Interviewer: The target is small ribosomal subunit protein uS17: MNKNEKMVRSLMGTVVSNKMNDTVVVRVERRVKHPKYGKFIKRSTKIHAHDKGNEGQIGDIVTIRECRPISKTKSWTLVKINERAEKVE

The starting binder is a nanobody: EVQLVESGGGVVQPGGSLRLSCAASGFTLSIVTNYWYRQAAGIERELIASITSSGTAYYVKSVKGRFTISRDNSENTMYLQMNSLRAEDTGLYYCATLSETPDPGYLLLHWGQGTLVTVSS

Backbone model:
Amino acid sequence: MNKNEKMVRSLMGTVVSNKMNDTVVVRVERRVKHPKYGKFIKRSTKIHAHDKGNEGQIGDIVTIRECRPISKTKSWTLVKINERAEKVE
Amino acid sequence: EVQLVESGGGVVQPGGSLRLSCAASGFTLSIVTNYWYRQAAGIERELIASITSSGTAYYVKSVKGRFTISRDNSENTMYLQMNSLRAEDTGLYYCATLSETPDPGYLLLHWGQGTLVTVSS
């Protein structure tokens, strides 16, 4: 464990759902070692973040920050929308 | 062992440029999103940019248009080109990646040691 590892609780990720009231679901990527094949692979983690007024839209690139738990599944809050989604057909 | 080593920091005048490097070992940078953070004295580390596995870069508003993140997969190194530097950009700059824990409820960032950027006249 790196001695500088800790305490920054902000991540940038992609909004993949905004169907719940005041909540966005944000995808972030992490690496895990495959238990059978031994190489690192990508896994996605979905984080439920508080988004008062449902400002996040699917495809937006957002900054989320860890906060005190708002519910069982929601201990993050949306801080910024860094990039709006490109228009889709 | 996963390691991230930042380099390229220094002292520059306002309006100047620096290019930071983040050399990774123990994993391939391009499999996941990686991040640049910075920390000014007396405040917490601030996320400033990310680059995805496909190479798409995103920035916070305070650096967008001035900073460019890139990645050289053959060298397993990512870069932060910083242009039009301002005094408020002074701080320690870190590259970071999410830790290799399989538990998605326990998210930690793995950091390098940081490289110091000082913007002063």

With each chain numbered sequentially, without an antibody scheme, where do they meet?

Designer: Mostly along the target's strands. CDR1 covers target E29, R31 and F40, CDR3 reaches target L11, V28, R30 and I47, and CDR2 and the framework gather around target M12 and E83. All structures and binding effects here are computed predictions, not laboratory measurements.

Interviewer: Would a candidate with P to Y at position 102 and L to E at position 109, both in CDR3, beat the starting binder?

Designer: Probably not; it is predicted to fall far short, with no reliable placement. P102 has no steady contact, but L109 rests on target L11, where a charge may be unwelcome. Either edit could be responsible.

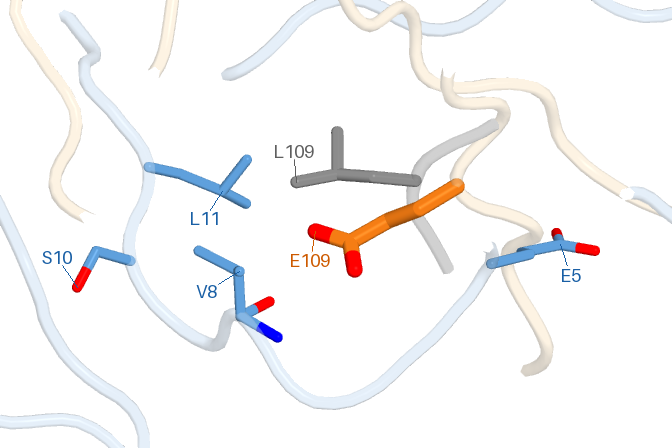
L to E at position 109, overlaid on the earlier pose, with the old side chain gray, the new orange, and target E5, V8, S10 and L11 blue. Only one of the repeated predictions is pictured each time, with dashes for its possible hydrogen bonds; the description keeps to bonds found in a majority of the models.

Interviewer: How would L to I at position 107 change the interaction?

Designer: It would weaken it greatly, by prediction. This CDR3 leucine lies against target I47, and with isoleucine no dependable complex emerges. Branching nearer the backbone may spoil the fit despite similar hydrophobicity.

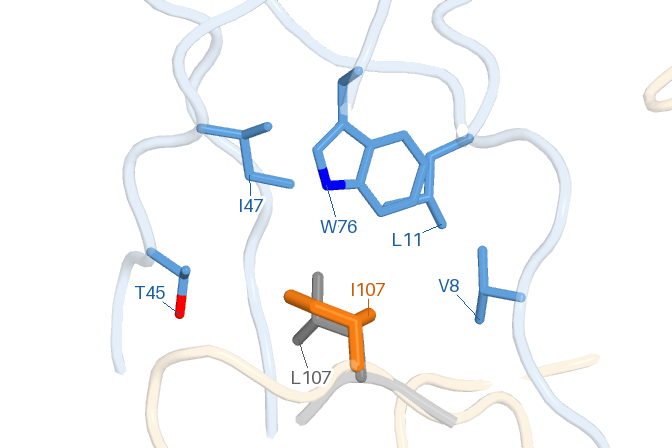
L to I at position 107, beside target V8, I47 and W76.

Interviewer: What do I to E at position 31, Y to H at position 59 and H to T at position 110 do to affinity?

Designer: They reduce predicted affinity and leave the placement uncertain. I31 in CDR1 sits against target R31 and F40, while the other two only graze the target. Lost hydrophobic contact at 31 is plausible, but not isolated.

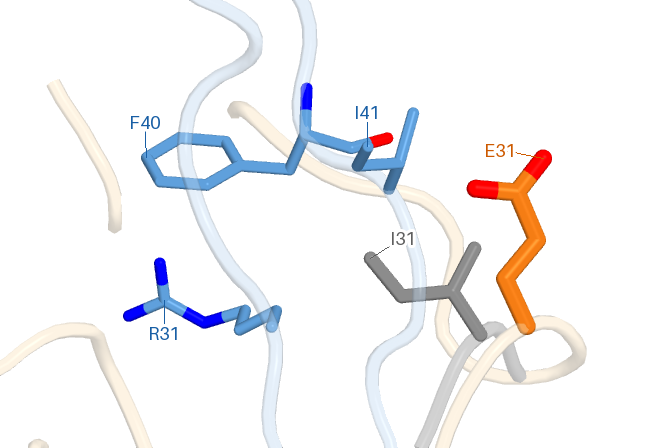
I to E at position 31, beside target R31, F40 and I41.

Interviewer: Which binds more tightly, the starting binder or a candidate with T to D at position 97?

Designer: The candidate, in the predictions, so it becomes the incumbent, the design that edits build on. At the base of CDR3, threonine only brushes target R31; aspartate lies against it and forms a salt bridge. That charge pairing probably explains the gain.

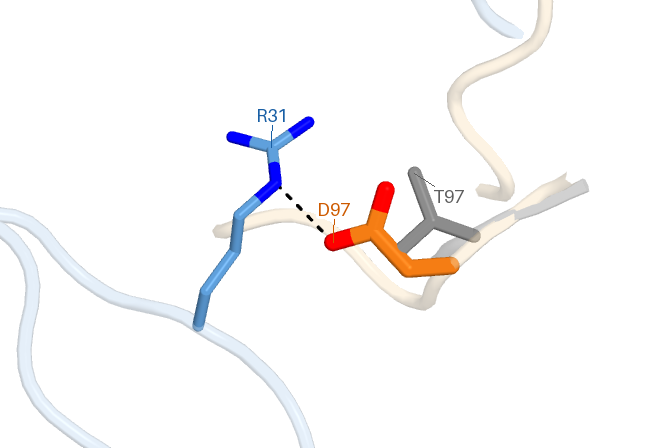
T to D at position 97, beside target R31.

Interviewer: Is I to W at position 31 an improvement or a regression?

Designer: A large predicted regression. Isoleucine now nestles against target F40 and I41, whereas tryptophan yields no trustworthy arrangement. Its double ring may be too bulky there.

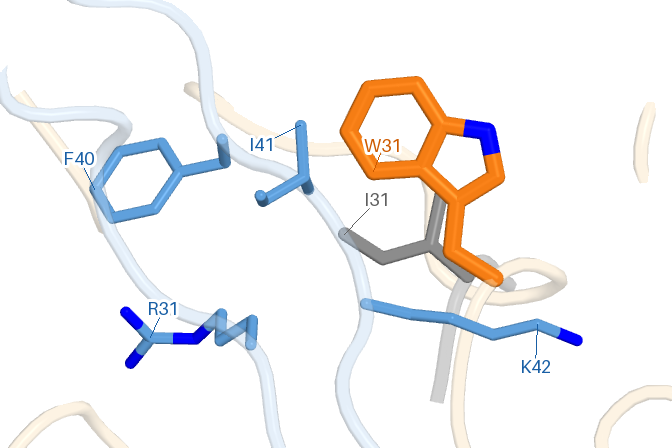
I to W at position 31, beside target F40, I41 and K42.

Interviewer: Would Y to A at position 35 beat the incumbent?

Designer: Probably not; modelled binding falls far short, and the pose is unsettled. This CDR1 tyrosine covers target L11 and M12 and hydrogen-bonds to the M12 backbone. Alanine has neither ring nor hydroxyl, which likely accounts for the loss.

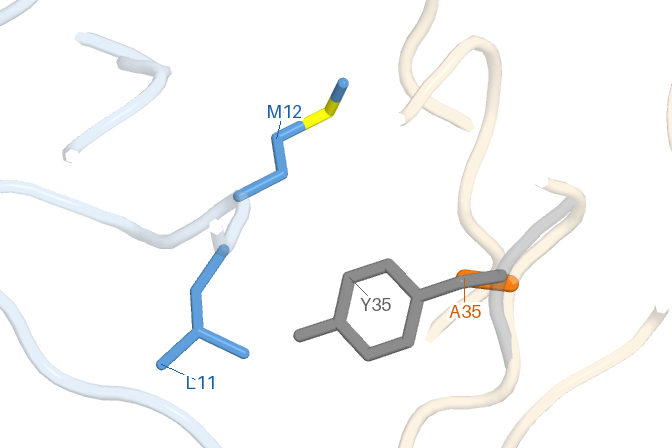
Y to A at position 35, beside target L11 and M12.

Interviewer: How would S to E at position 99 and L to A at position 109 change the interaction?

Designer: They are predicted to strengthen it, and both carry forward. Position 99 trades a hydrogen bond with target E5 for a salt bridge with target K6. Alanine gives up leucine's contact with target V8 but keeps its backbone bond to K6, while binder L98 gains contact with V8. Charge pairing, a closer fit or both may help.

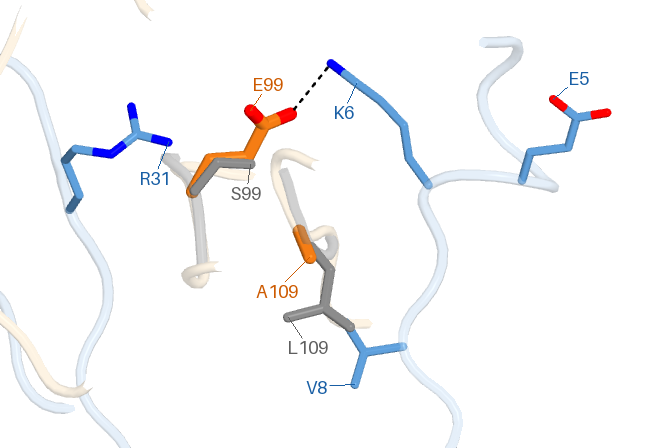
S to E at position 99 and L to A at position 109, beside target E5, K6 and V8.

Interviewer: What does T to H at position 33 do to affinity?

Designer: It sharply reduces computed affinity. This CDR1 position keeps both hydrogen bonds to target E29 and adds packing there. Binder W111 loses its bond to target K6, but the contacts don't explain so large a drop.

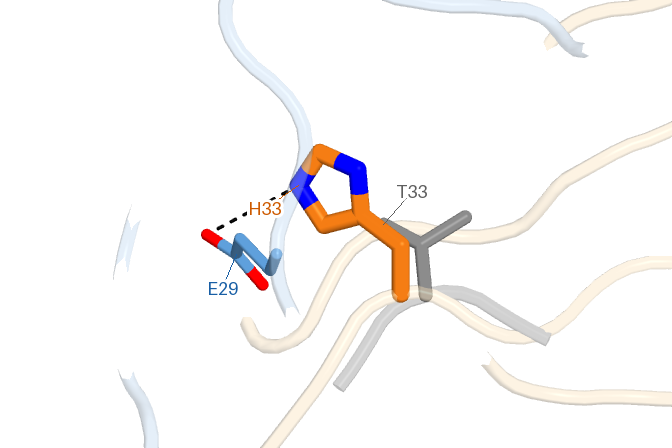
T to H at position 33, beside target E29.

Interviewer: Compare the incumbent with E to M at position 100 plus L to A at position 108. Which binds more tightly?

Designer: The incumbent is expected to. Methionine preserves the backbone bond to target R31 and contact with target V32. Alanine still touches target K6 but no longer reaches M7, so the trimmed leucine may be the cost.

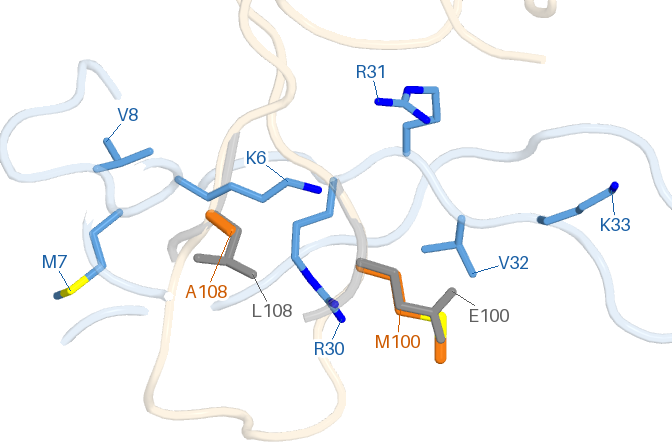
E to M at position 100 and L to A at position 108, beside target K6, M7, R31 and V32.

Interviewer: Are I to V at position 31, Y to W at position 58 and Y to I at position 59 an improvement or a regression?

Designer: A large regression in predicted binding. Valine leaves target F40 for K42. In CDR2, tryptophan exchanges target E83 for N82, and position 59 loses its backbone bond to N82. Binder Y35 also stops packing against target L11 and M12, suggesting a wider disturbance.

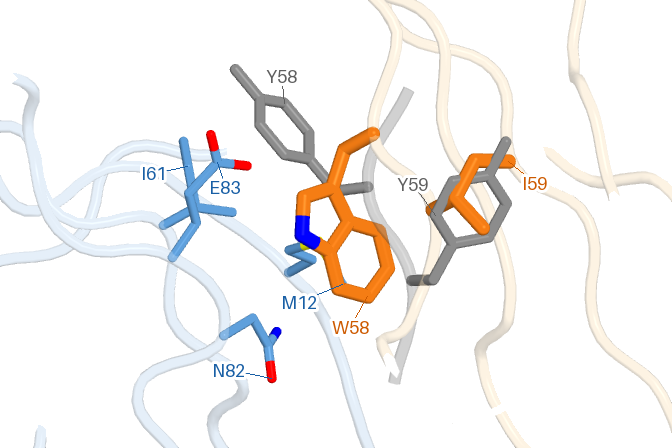
Y to W at position 58 and Y to I at position 59, beside target M12, I61, N82 and E83.

Interviewer: Would G to W at position 26, Y to K at position 58 and L to H at position 98 beat the incumbent?

Designer: Probably not; the prediction is far worse, without a credible pose. G26 only skims target F40, but Y58 lies on target M12, I61 and E83, and L98 sits among target V8, L11 and V28. Polar replacements may suit these largely greasy spots poorly.

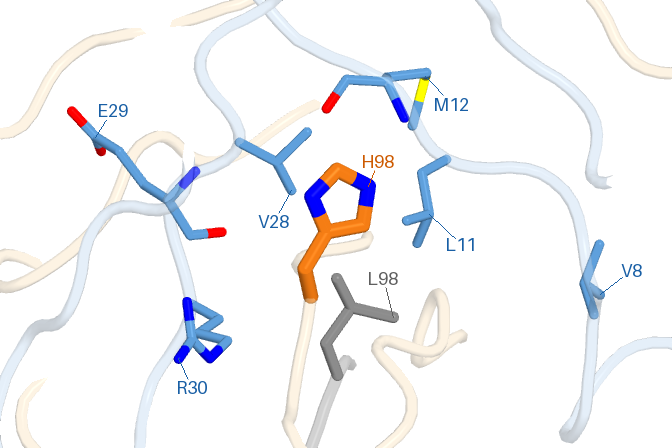
L to H at position 98, beside target V8, L11 and V28.

Interviewer: How would A to W at position 109 change the interaction?

Designer: It would greatly weaken the modelled interaction. Tryptophan reaches target L11 but forfeits the backbone bond to target K6, and binder L98 loses target V8, V28 and E29. The large ring seems to displace its neighbours.

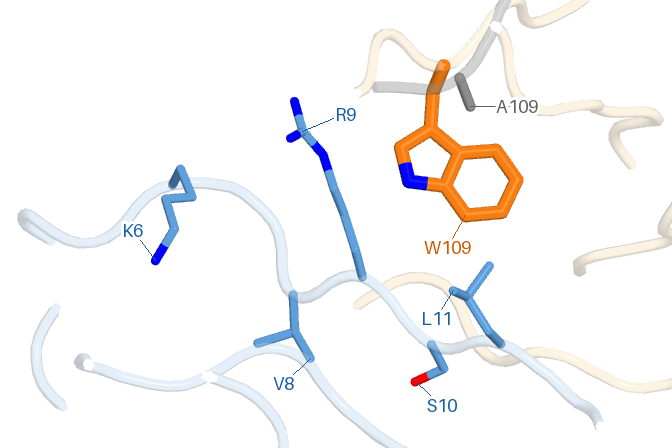
A to W at position 109, beside target K6, V8 and L11.

Interviewer: What do G to D at position 105, L to F at position 107 and H to D at position 110 do to affinity?

Designer: They raise predicted affinity, and all three join the incumbent. Phenylalanine keeps leucine's contacts with target I47 and W76 and spreads onto target V8, L11, V28, R30 and T45. D110 makes a salt bridge to target K6, where histidine merely brushed target R31. Position 105 goes from no steady contact to grazing target R30 and W76. Fuller packing and charge pairing are both plausible contributors.

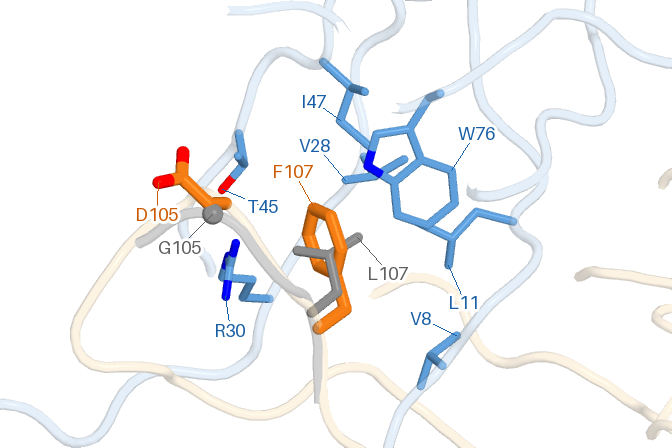
L to F at position 107 and G to D at position 105, beside target L11, R30, I47 and W76.

Interviewer: Which binds more tightly, the incumbent or E to S at position 99?

Designer: The incumbent, as modelled. Serine loses the salt bridge to target K6 and hardly reaches target R30 and R31. This lone reversal suggests that glutamate contributes even with binder D110 also engaging K6.

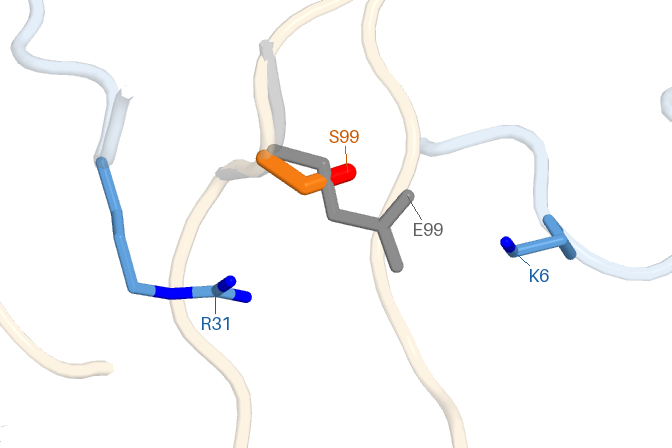
E to S at position 99, beside target K6 and R31.

Interviewer: Are A to E at position 109 and D to H at position 110 an improvement or a regression?

Designer: A large predicted regression, with no secure placement. Both incumbent residues hold target K6, one by backbone and one by charge. Removing the aspartate may hurt, as may putting glutamate near a hydrophobic patch.

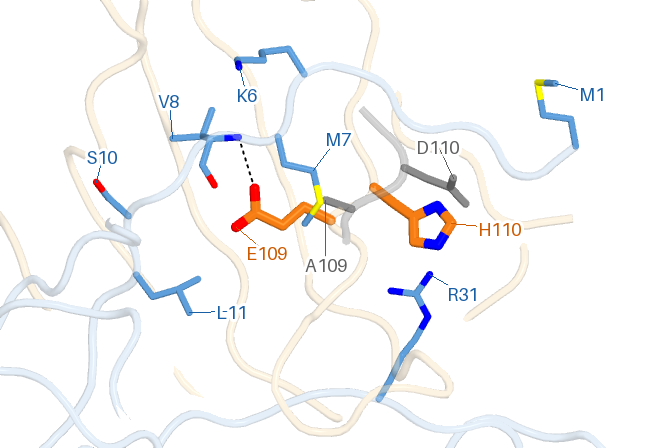
A to E at position 109 and D to H at position 110, beside target K6, V8 and L11.

Interviewer: Would T to V at position 33 and L to H at position 98 beat the incumbent?

Designer: Probably not; expected binding is far weaker. Valine lacks the hydroxyl that bonds to target E29. Histidine retains target V8, L11 and the backbone bond to R31, but loses V28, E29 and R30. Either loss could matter.

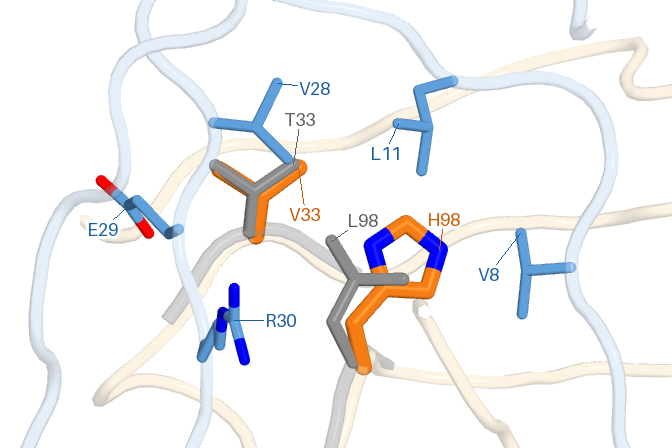
T to V at position 33 and L to H at position 98, beside target V28, E29 and R30.

Interviewer: How would Y to H at position 59 and E to Y at position 100 change the interaction?

Designer: They are predicted to weaken it. Position 59 stays marginal near target N82, and position 100 keeps its contacts with target R31 and V32, so the contacts offer no clear cause. Both replacements of E100 remove a negative charge near a basic stretch, which might matter.

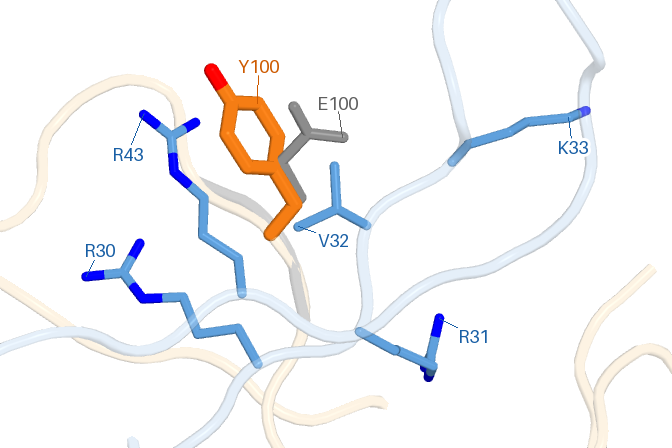
E to Y at position 100, beside target R31, V32 and K33.

Interviewer: What does T to M at position 101 do to affinity?

Designer: It reduces predicted affinity. Threonine hydrogen-bonds to target R30, whereas methionine only leans on it, and binder P104 and Y106 lose their backbone bonds to that arginine. The hydroxyl may organize this small network.

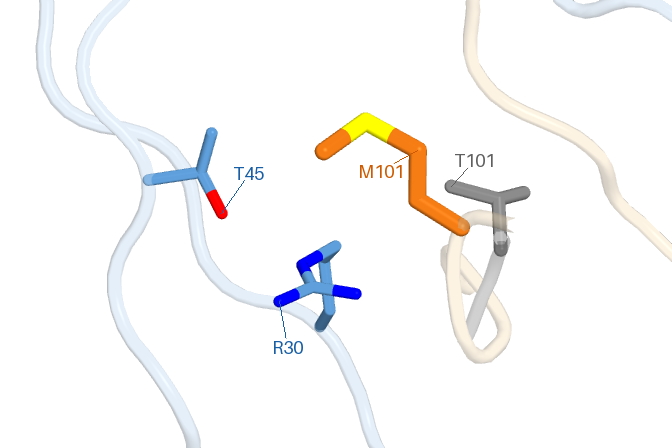
T to M at position 101, beside target R30 and T45.

Interviewer: Which design is best overall?

Designer: The incumbent with D97, E99, D105, F107, A109 and D110, all in CDR3. It has a confident modelled interface and is predicted to bind far better than the start: EVQLVESGGGVVQPGGSLRLSCAASGFTLSIVTNYWYRQAAGIERELIASITSSGTAYYVKSVKGRFTISRDNSENTMYLQMNSLRAEDTGLYYCADLEETPDPDYFLADWGQGTLVTVSS

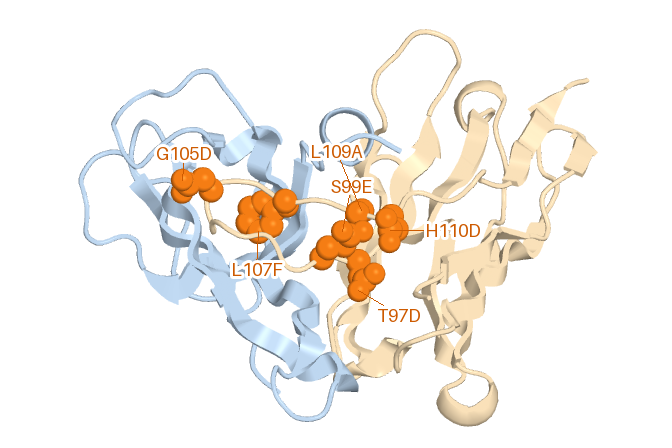
The final complex, with the target pale blue, the binder pale orange and side chains that differ from the start as orange spheres.

Interviewer: What does this target want from a binder?

Designer: The predictions favor acids facing its basic residues: D97 for target R31, and E99 and D110 for target K6. They favor L98 and F107 on the hydrophobic surface around target V8, L11 and V28, with a small alanine at 109. They also favor keeping I31 against target F40, Y35 against target M12, and threonines at 33 and 101 for target E29 and R30. Support for L98, F107 and D110 comes only from combined edits.

They disfavor tryptophan at 31 or 109, histidine at 33, alanine at 35, methionine at 101 and isoleucine at 107, and, less certainly, polar side chains on the hydrophobic patches.